# Editing a minibinder against a stress-response A/B barrel protein

The target was a bacterial stress-response A/B barrel domain-containing protein. Its binding site lay along a helical stretch and the neighbouring strands, facing an 86-residue minibinder.

Target sequence: MIKHIVLFKLADEAEGNSKTTNAAIIRQRLESLKELIPEIRKMEVLINHADAPAGNYDIMLDSEFCNLEDLEVYISHPEHQKVAAFIGKVRSERAAIDYEF

Starting binder sequence: SDEFMEEVASGASEADRAEFLRMKASIRDTMARIRRAERTDPALAKRLQRELFSKASDVFDFLDSTPAISALEYSMASLYKDFMSV

Predicted structure:
Amino acid sequence: MIKHIVLFKLADEAEGNSKTTNAAIIRQRLESLKELIPEIRKMEVLINHADAPAGNYDIMLDSEFCNLEDLEVYISHPEHQKVAAFIGKVRSERAAIDYEF
Amino acid sequence: SDEFMEEVASGASEADRAEFLRMKASIRDTMARIRRAERTDPALAKRLQRELFSKASDVFDFLDSTPAISALEYSMASLYKDFMSV
């Protein structure tokens, strides 16, 4: 199994929305991909607690795939790329780790 | 080619196909500029990356509004994948 974890910091305002609104849009769009891309075994988006330090990352993607080939199918999928393009317009930082478990 | 035959079969106009190819070339140029700037001008690379995401969004919006050529979104996704893998 492959774990794909991604962290984002979001701009305070972008695409006409607050950071909080953009985080909710990202969560809904990412979690909806599980119904479109069968290679996704787990997709969960977690939001930084409202009372956590402001310097923390704002959102985390926690996803799982059977192997690196299935992760690659997800990465290249047009529906993922549409969501990734939106995230790219509203994020300020990205960090990621892929590991086998 | 199979790509050309799909466009003819779906009723795609020559203008719509030309617009898609222009947008794809613009994305490819922006990706090349990011690659050149990554080590020597990180501020420029970051600005160009935002432009890339905006251009990608515009291509997908165009394909969604142009169902006759929507199959070409895999050609766009393949191009964008190379950027995301860095």

Nothing was measured in the laboratory: all structures and effects on binding were model predictions.

At the start, the binder's third helix laid Phe53 against target Ala85, Gly88 and Arg91, and Phe60 against target Gln81 and Lys82. Its fourth helix covered target Pro78. Each design was built on, and compared with, the best so far, called the current lead.

## Ser85 to Arg

Changing Ser85 to Arg left predicted affinity about the same. In the binder's tail, serine had no stable contact, whereas arginine formed a salt bridge with target Glu72 and touched target Ile75. Repulsion from target Arg94 may have offset this. The edit was not kept.

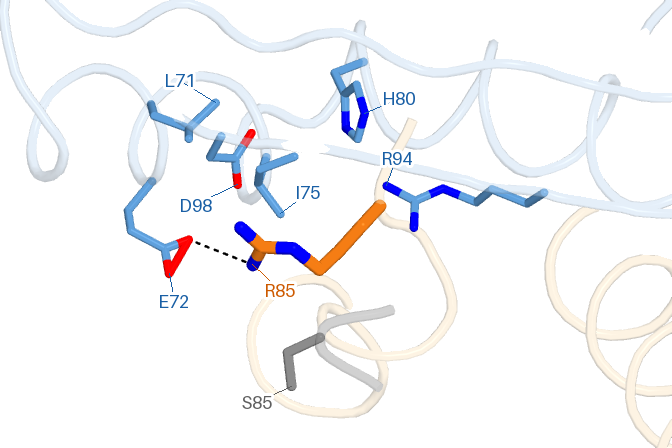
Ser85 to Arg, with the old binder overlaid on the new pose: old side chain gray, new orange, and target residues including Glu72, Ile75 and Arg94 blue. Only one of the repeated predictions is pictured each time, with dashes for its possible hydrogen bonds; the description keeps to bonds found in a majority of the models.

## Arg50 to Glu and Tyr74 to Phe

Arg50 to Glu with Tyr74 to Phe was expected to reduce affinity. Binder Arg50 had grazed target Gly88, Arg91 and Ser92, while binder Tyr74 rested on target Pro78. No reliable pose emerged, and neither the charge reversal nor the lost hydroxyl could be singled out.

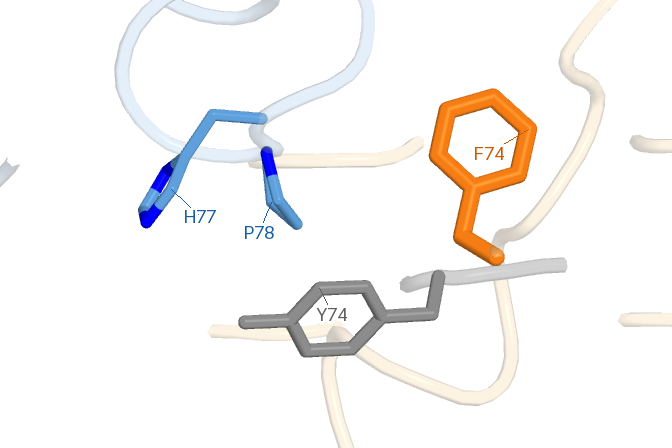
Tyr74 to Phe, overlaid on the earlier pose, beside target His77 and Pro78.

## Phe60 to His and Ala77 to Lys

With Phe60 to His and Ala77 to Lys, predicted affinity fell. The binder could not be placed confidently. A more polar ring may have packed less well on target Gln81 and Lys82, or lysine may have crowded target Pro78, where the fourth helix's small alanine had sat.

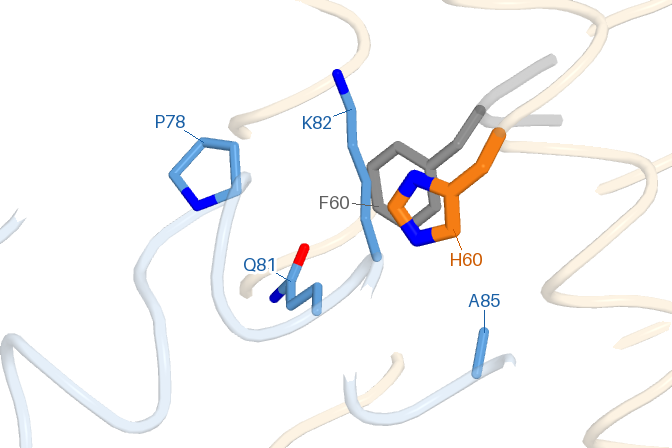
Phe60 to His near target Pro78, Gln81 and Lys82.

## Phe60 to Asp and Ala77 to Asn

Phe60 to Asp plus Ala77 to Asn lowered predicted affinity sharply. Again there was no dependable pose. Both edits put polar groups where nonpolar ones had met the target, and burying such groups usually carries a cost in shed water.

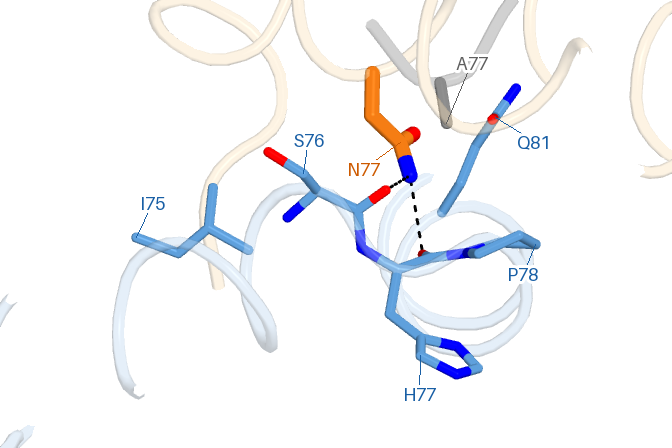
Ala77 to Asn near target Ser76, Pro78 and Gln81.

## Glu73 to Ala

Glu73 to Ala made little difference to predicted affinity. This fourth-helix position still touched target Pro78, but lost both a salt bridge to target Lys82 and an unfavorable approach to target Glu79. The two effects plausibly cancelled, and the starting design remained the current lead.

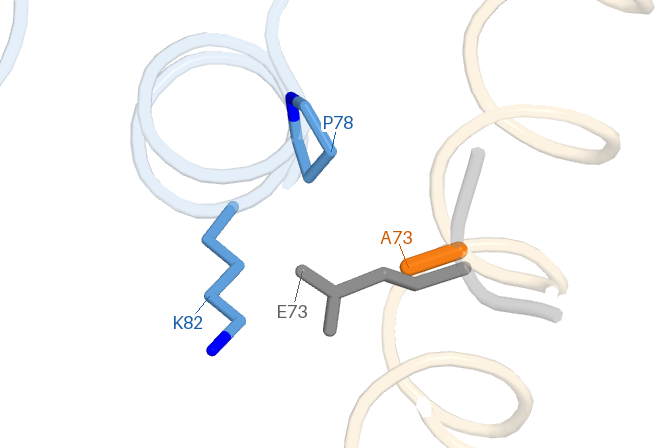
Glu73 to Ala beside target Pro78 and Lys82.

## Arg50 to Gln and Phe53 to Glu

Together, Arg50 to Gln and Phe53 to Glu were expected to reduce affinity greatly. The complex was too uncertain to interpret. Binder Arg50 had made only glancing contacts, so the likelier cause was replacing the ring over target Ala85 and Gly88 with a charge.

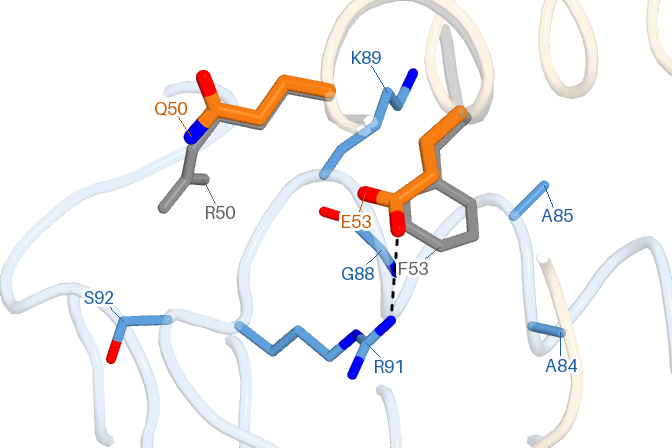
Phe53 to Glu and Arg50 to Gln near target Ala85, Gly88 and Arg91.

## Ser54 to Trp and Tyr74 to Ile

After Ser54 to Trp and Tyr74 to Ile, predicted affinity dropped. The original residues had touched target Lys89 and Pro78, respectively. Tryptophan's bulk or isoleucine's branching may have fitted poorly, but there was no trustworthy pose to show it.

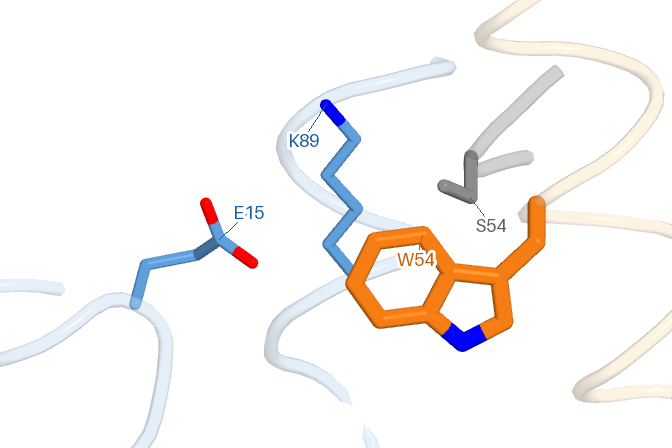
Ser54 to Trp near target Glu15 and Lys89.

## Ser78 to Glu

Ser78 to Glu was expected to enhance affinity, and this design became the current lead. On the fourth helix, serine had no lasting contact, and glutamate only brushed target Ser76. The benefit may have been indirect: binder Met84 gained packing on target Gln81 and Ala85, and binder Phe60 on target Pro78, although binder Ser57 stopped packing against target Lys89.

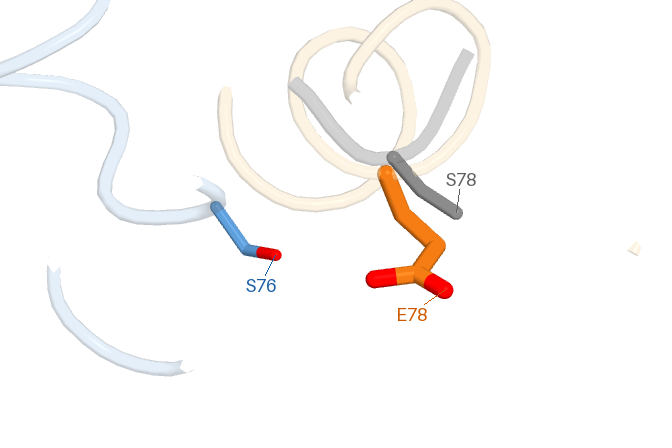
Ser78 to Glu beside target Ser76.

## Ala9 to Leu and Phe60 to Tyr

With Ala9 to Leu and Phe60 to Tyr, predicted affinity rose, and both edits were carried forward. Tyrosine preserved the ring's packing on target Gln81 and Lys82 and added a hydrogen bond to that glutamine. Position 9, in the binder's first helix, had no persistent target contact before or after. Either edit could have contributed.

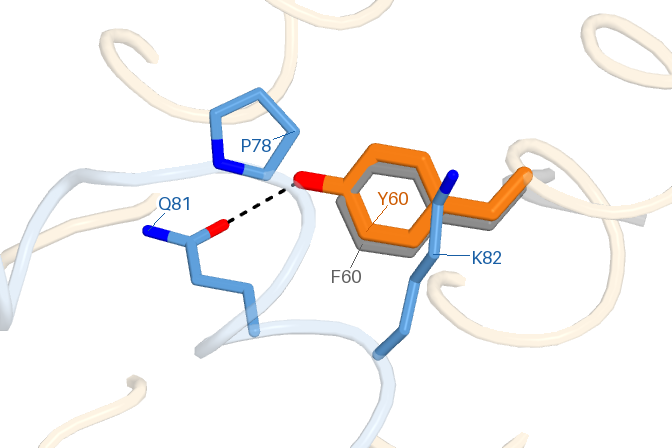
Phe60 to Tyr near target Pro78, Gln81 and Lys82.

## Ser54 to Glu and Tyr60 to Ile

Ser54 to Glu with Tyr60 to Ile reduced predicted affinity. Isoleucine still reached target Lys82 but lost target Gln81, suggesting that a ring spanned them better. The new glutamate lay against target Lys89, though near the like charge of target Glu15. Binder Phe53 also lost contact with target Ala85.

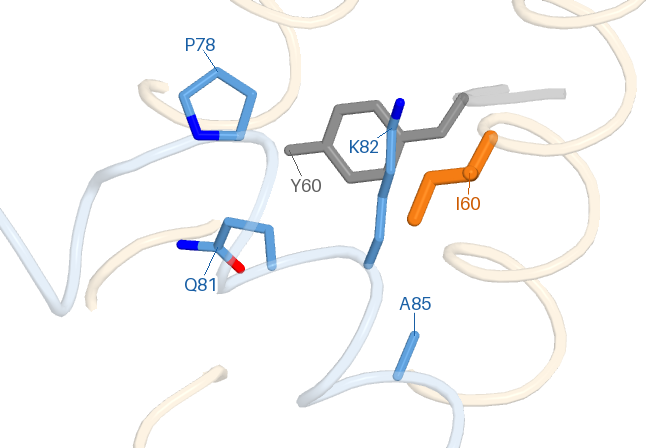
Tyr60 to Ile near target Gln81, Lys82 and Ala85.

## Tyr80 to Met and Ser85 to Arg

Combining Tyr80 to Met and Ser85 to Arg raised predicted affinity substantially, making this design the current lead. Arginine again paired with target Glu72 and lay against target Ile75, now without the close approach to target Arg94. Methionine only skimmed target Gln81, where tyrosine had packed. Since arginine alone had changed little earlier, the slimmer residue at binder position 80, or the edits retained in between, may have let the tail settle better.

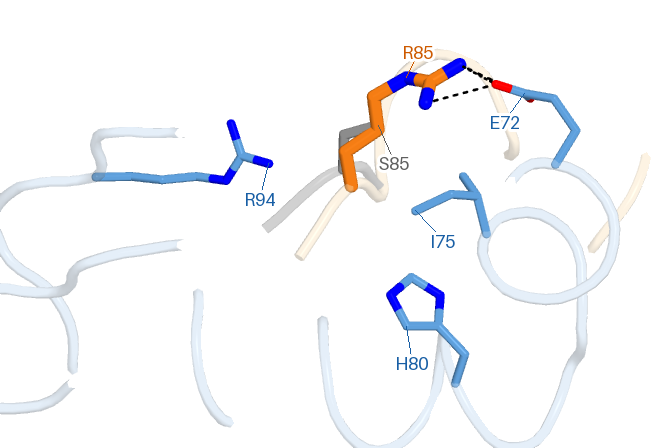
Ser85 to Arg among target Glu72, Ile75, His80 and Arg94.

## Phe53 to Ile and Ala77 to Gln

Phe53 to Ile and Ala77 to Gln sent predicted affinity steeply down, with no credible pose. In the current lead, the phenylalanine covered target Ala84, Ala85, Gly88 and Arg91, while the alanine touched target Pro78 and made a backbone hydrogen bond to target Gln81. Either close fit could have been disrupted.

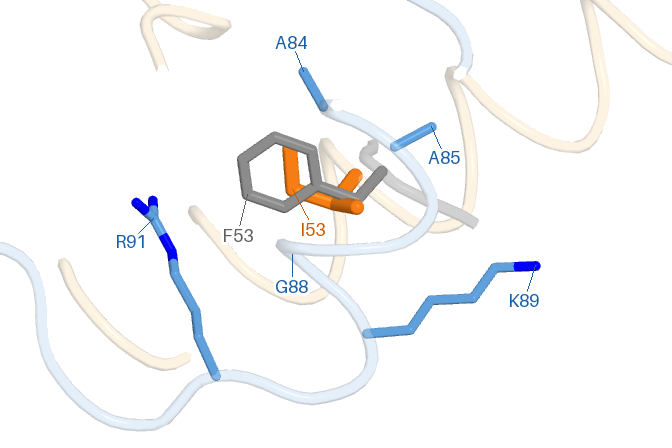
Phe53 to Ile near target Ala84, Ala85, Gly88 and Arg91.

## Ser54 to Glu and Val86 to Ile

Ser54 to Glu with Val86 to Ile held predicted affinity roughly level, and neither was kept. At the binder's last position, isoleucine preserved valine's packing on target Phe8, His80, Ala84 and Ile87. Glutamate again sat by target Lys89 and Glu15. Its apparent tolerance here pointed to Tyr60 to Ile as the likelier cause of that earlier pair's decline.

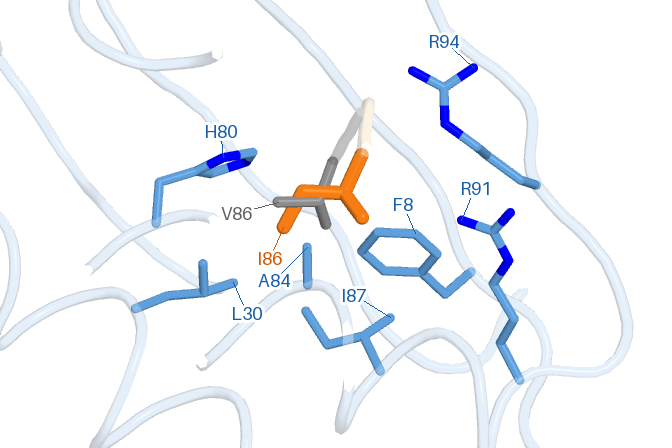
Val86 to Ile among target Phe8, His80, Ala84 and Ile87.

## Ala77 to Phe and Arg85 to Met

Ala77 to Phe plus Arg85 to Met was expected to reduce affinity severely. Methionine retained contact with target Ile75 but could not form the salt bridge to target Glu72. Phenylalanine added packing on target Gln81, yet the binder lost contacts from its Glu73 to target Pro78, its Lys81 to target Ser76, and its Val86 to target His4. The larger side chain may have displaced the fourth helix.

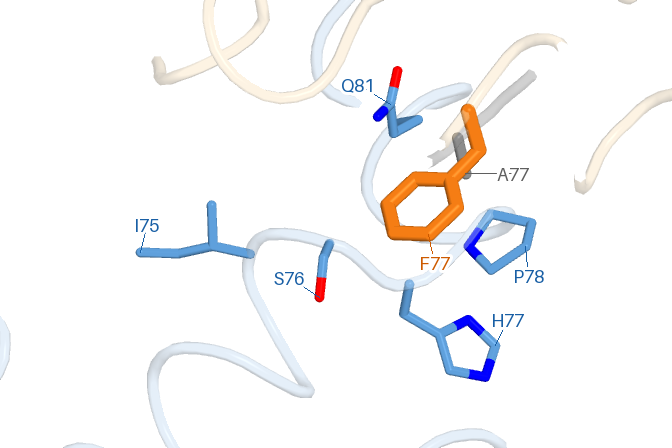
Ala77 to Phe near target Ser76, Pro78 and Gln81.

## Phe53 to Met and Ala77 to Tyr

A large fall in predicted affinity followed Phe53 to Met and Ala77 to Tyr. The binder's placement was unresolved. Flexible methionine may have been a poor substitute for a flat ring over target Gly88, and tyrosine may have been too large beside target Pro78.

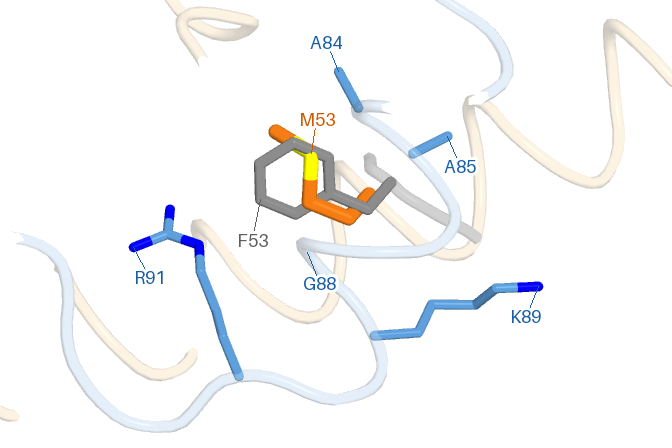
Phe53 to Met near target Ala85, Gly88 and Arg91.

## Arg50 to Lys

Arg50 to Lys left predicted affinity essentially unchanged, so the current lead stood. From the third helix, arginine had hydrogen-bonded to the backbone of target Lys89 and Arg91; lysine reached that of target Gly88 and Arg91. Either long, positive donor seemed adequate.

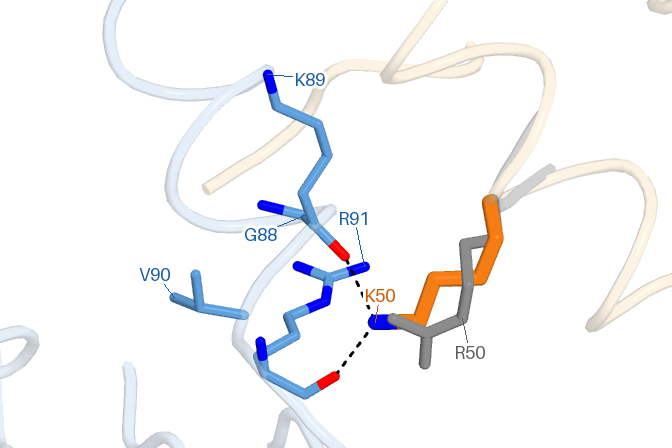
Arg50 to Lys near target Gly88, Lys89 and Arg91.

## Tyr60 to Phe

Returning Tyr60 to Phe had no clear effect on predicted affinity, and tyrosine stayed. The hydrogen bond to target Gln81 disappeared while packing on target Gln81 and Lys82 persisted. The ring therefore seemed more important than its hydroxyl, leaving the earlier gain alongside Ala9 to Leu unexplained by contacts.

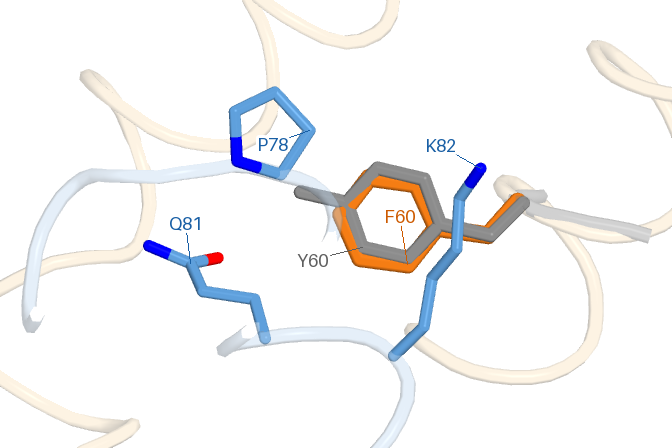
Tyr60 to Phe beside target Pro78, Gln81 and Lys82.

## Phe53 to Ile and Val86 to Arg

With Phe53 to Ile and Val86 to Arg, predicted affinity fell heavily. Isoleucine touched target Ala85 and Gly88 but no longer target Ala84 or Arg91. Arginine gave up valine's largely nonpolar pocket, making only a backbone hydrogen bond to target Arg91. Its length and charge probably suited that pocket poorly, though both losses could have mattered.

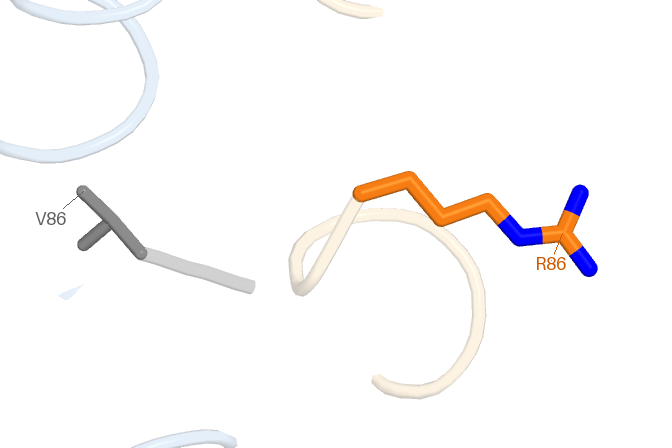
Val86 to Arg, with the old binder overlaid on the new pose and no target residue near enough to draw.

## Lys46 to His and Ala56 to Leu

Lys46 to His and Ala56 to Leu, both in the third helix, were expected to reduce affinity greatly. Histidine lost lysine's faint contact with target Ser92 and Glu93, while leucine packed against target Ala85, which alanine had only grazed. These modest changes did not explain so large a decline.

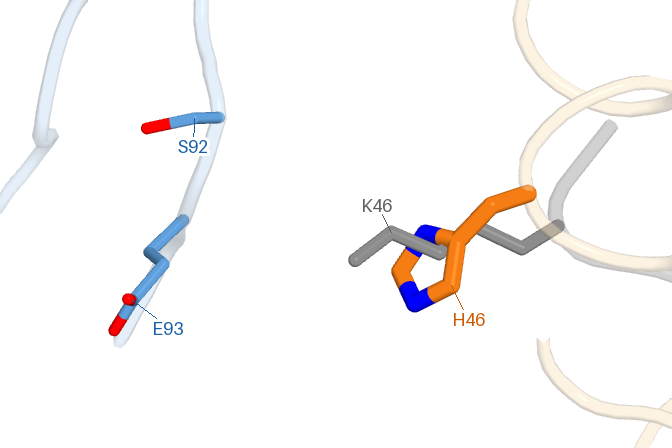
Lys46 to His near target Ser92 and Glu93.

## The final design

The best design overall carried Ala9 to Leu, Phe60 to Tyr, Ser78 to Glu, Tyr80 to Met and Ser85 to Arg. Its predicted affinity was far above that of the start, and its interface was modelled with confidence.

Final binder sequence: SDEFMEEVLSGASEADRAEFLRMKASIRDTMARIRRAERTDPALAKRLQRELFSKASDVYDFLDSTPAISALEYSMAELMKDFMRV

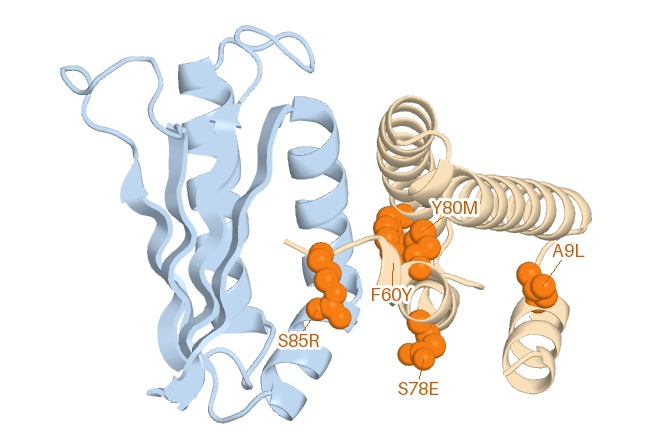
The final complex, with the target pale blue, the binder pale orange and side chains that differ from the start as orange spheres.

## What this target wants from a binder

The predictions favored aromatic rings on the binder's third helix: phenylalanine at 53, over target Ala85 and Gly88, and phenylalanine or tyrosine at 60, across target Gln81 and Lys82. Arginine or lysine served at 50. Binder Ser57 and Asp64 supplied polar contacts to target Lys89 and Lys82 but were never varied.

On the binder's fourth helix and tail, they favored a small alanine at 77 against target Pro78, glutamate at 78, and methionine at 80 together with arginine at 85, which paired with target Glu72. Valine or isoleucine at 86 suited the pocket by target Phe8 and Ile87.

Predicted affinity fell in designs that replaced Phe53, put histidine, aspartate or isoleucine at 60, replaced Tyr74, enlarged Ala56 or Ala77, or put a charged side chain at 86. Those binder edits all came paired with another, so they are changes to avoid provisionally, with their individual costs unknown.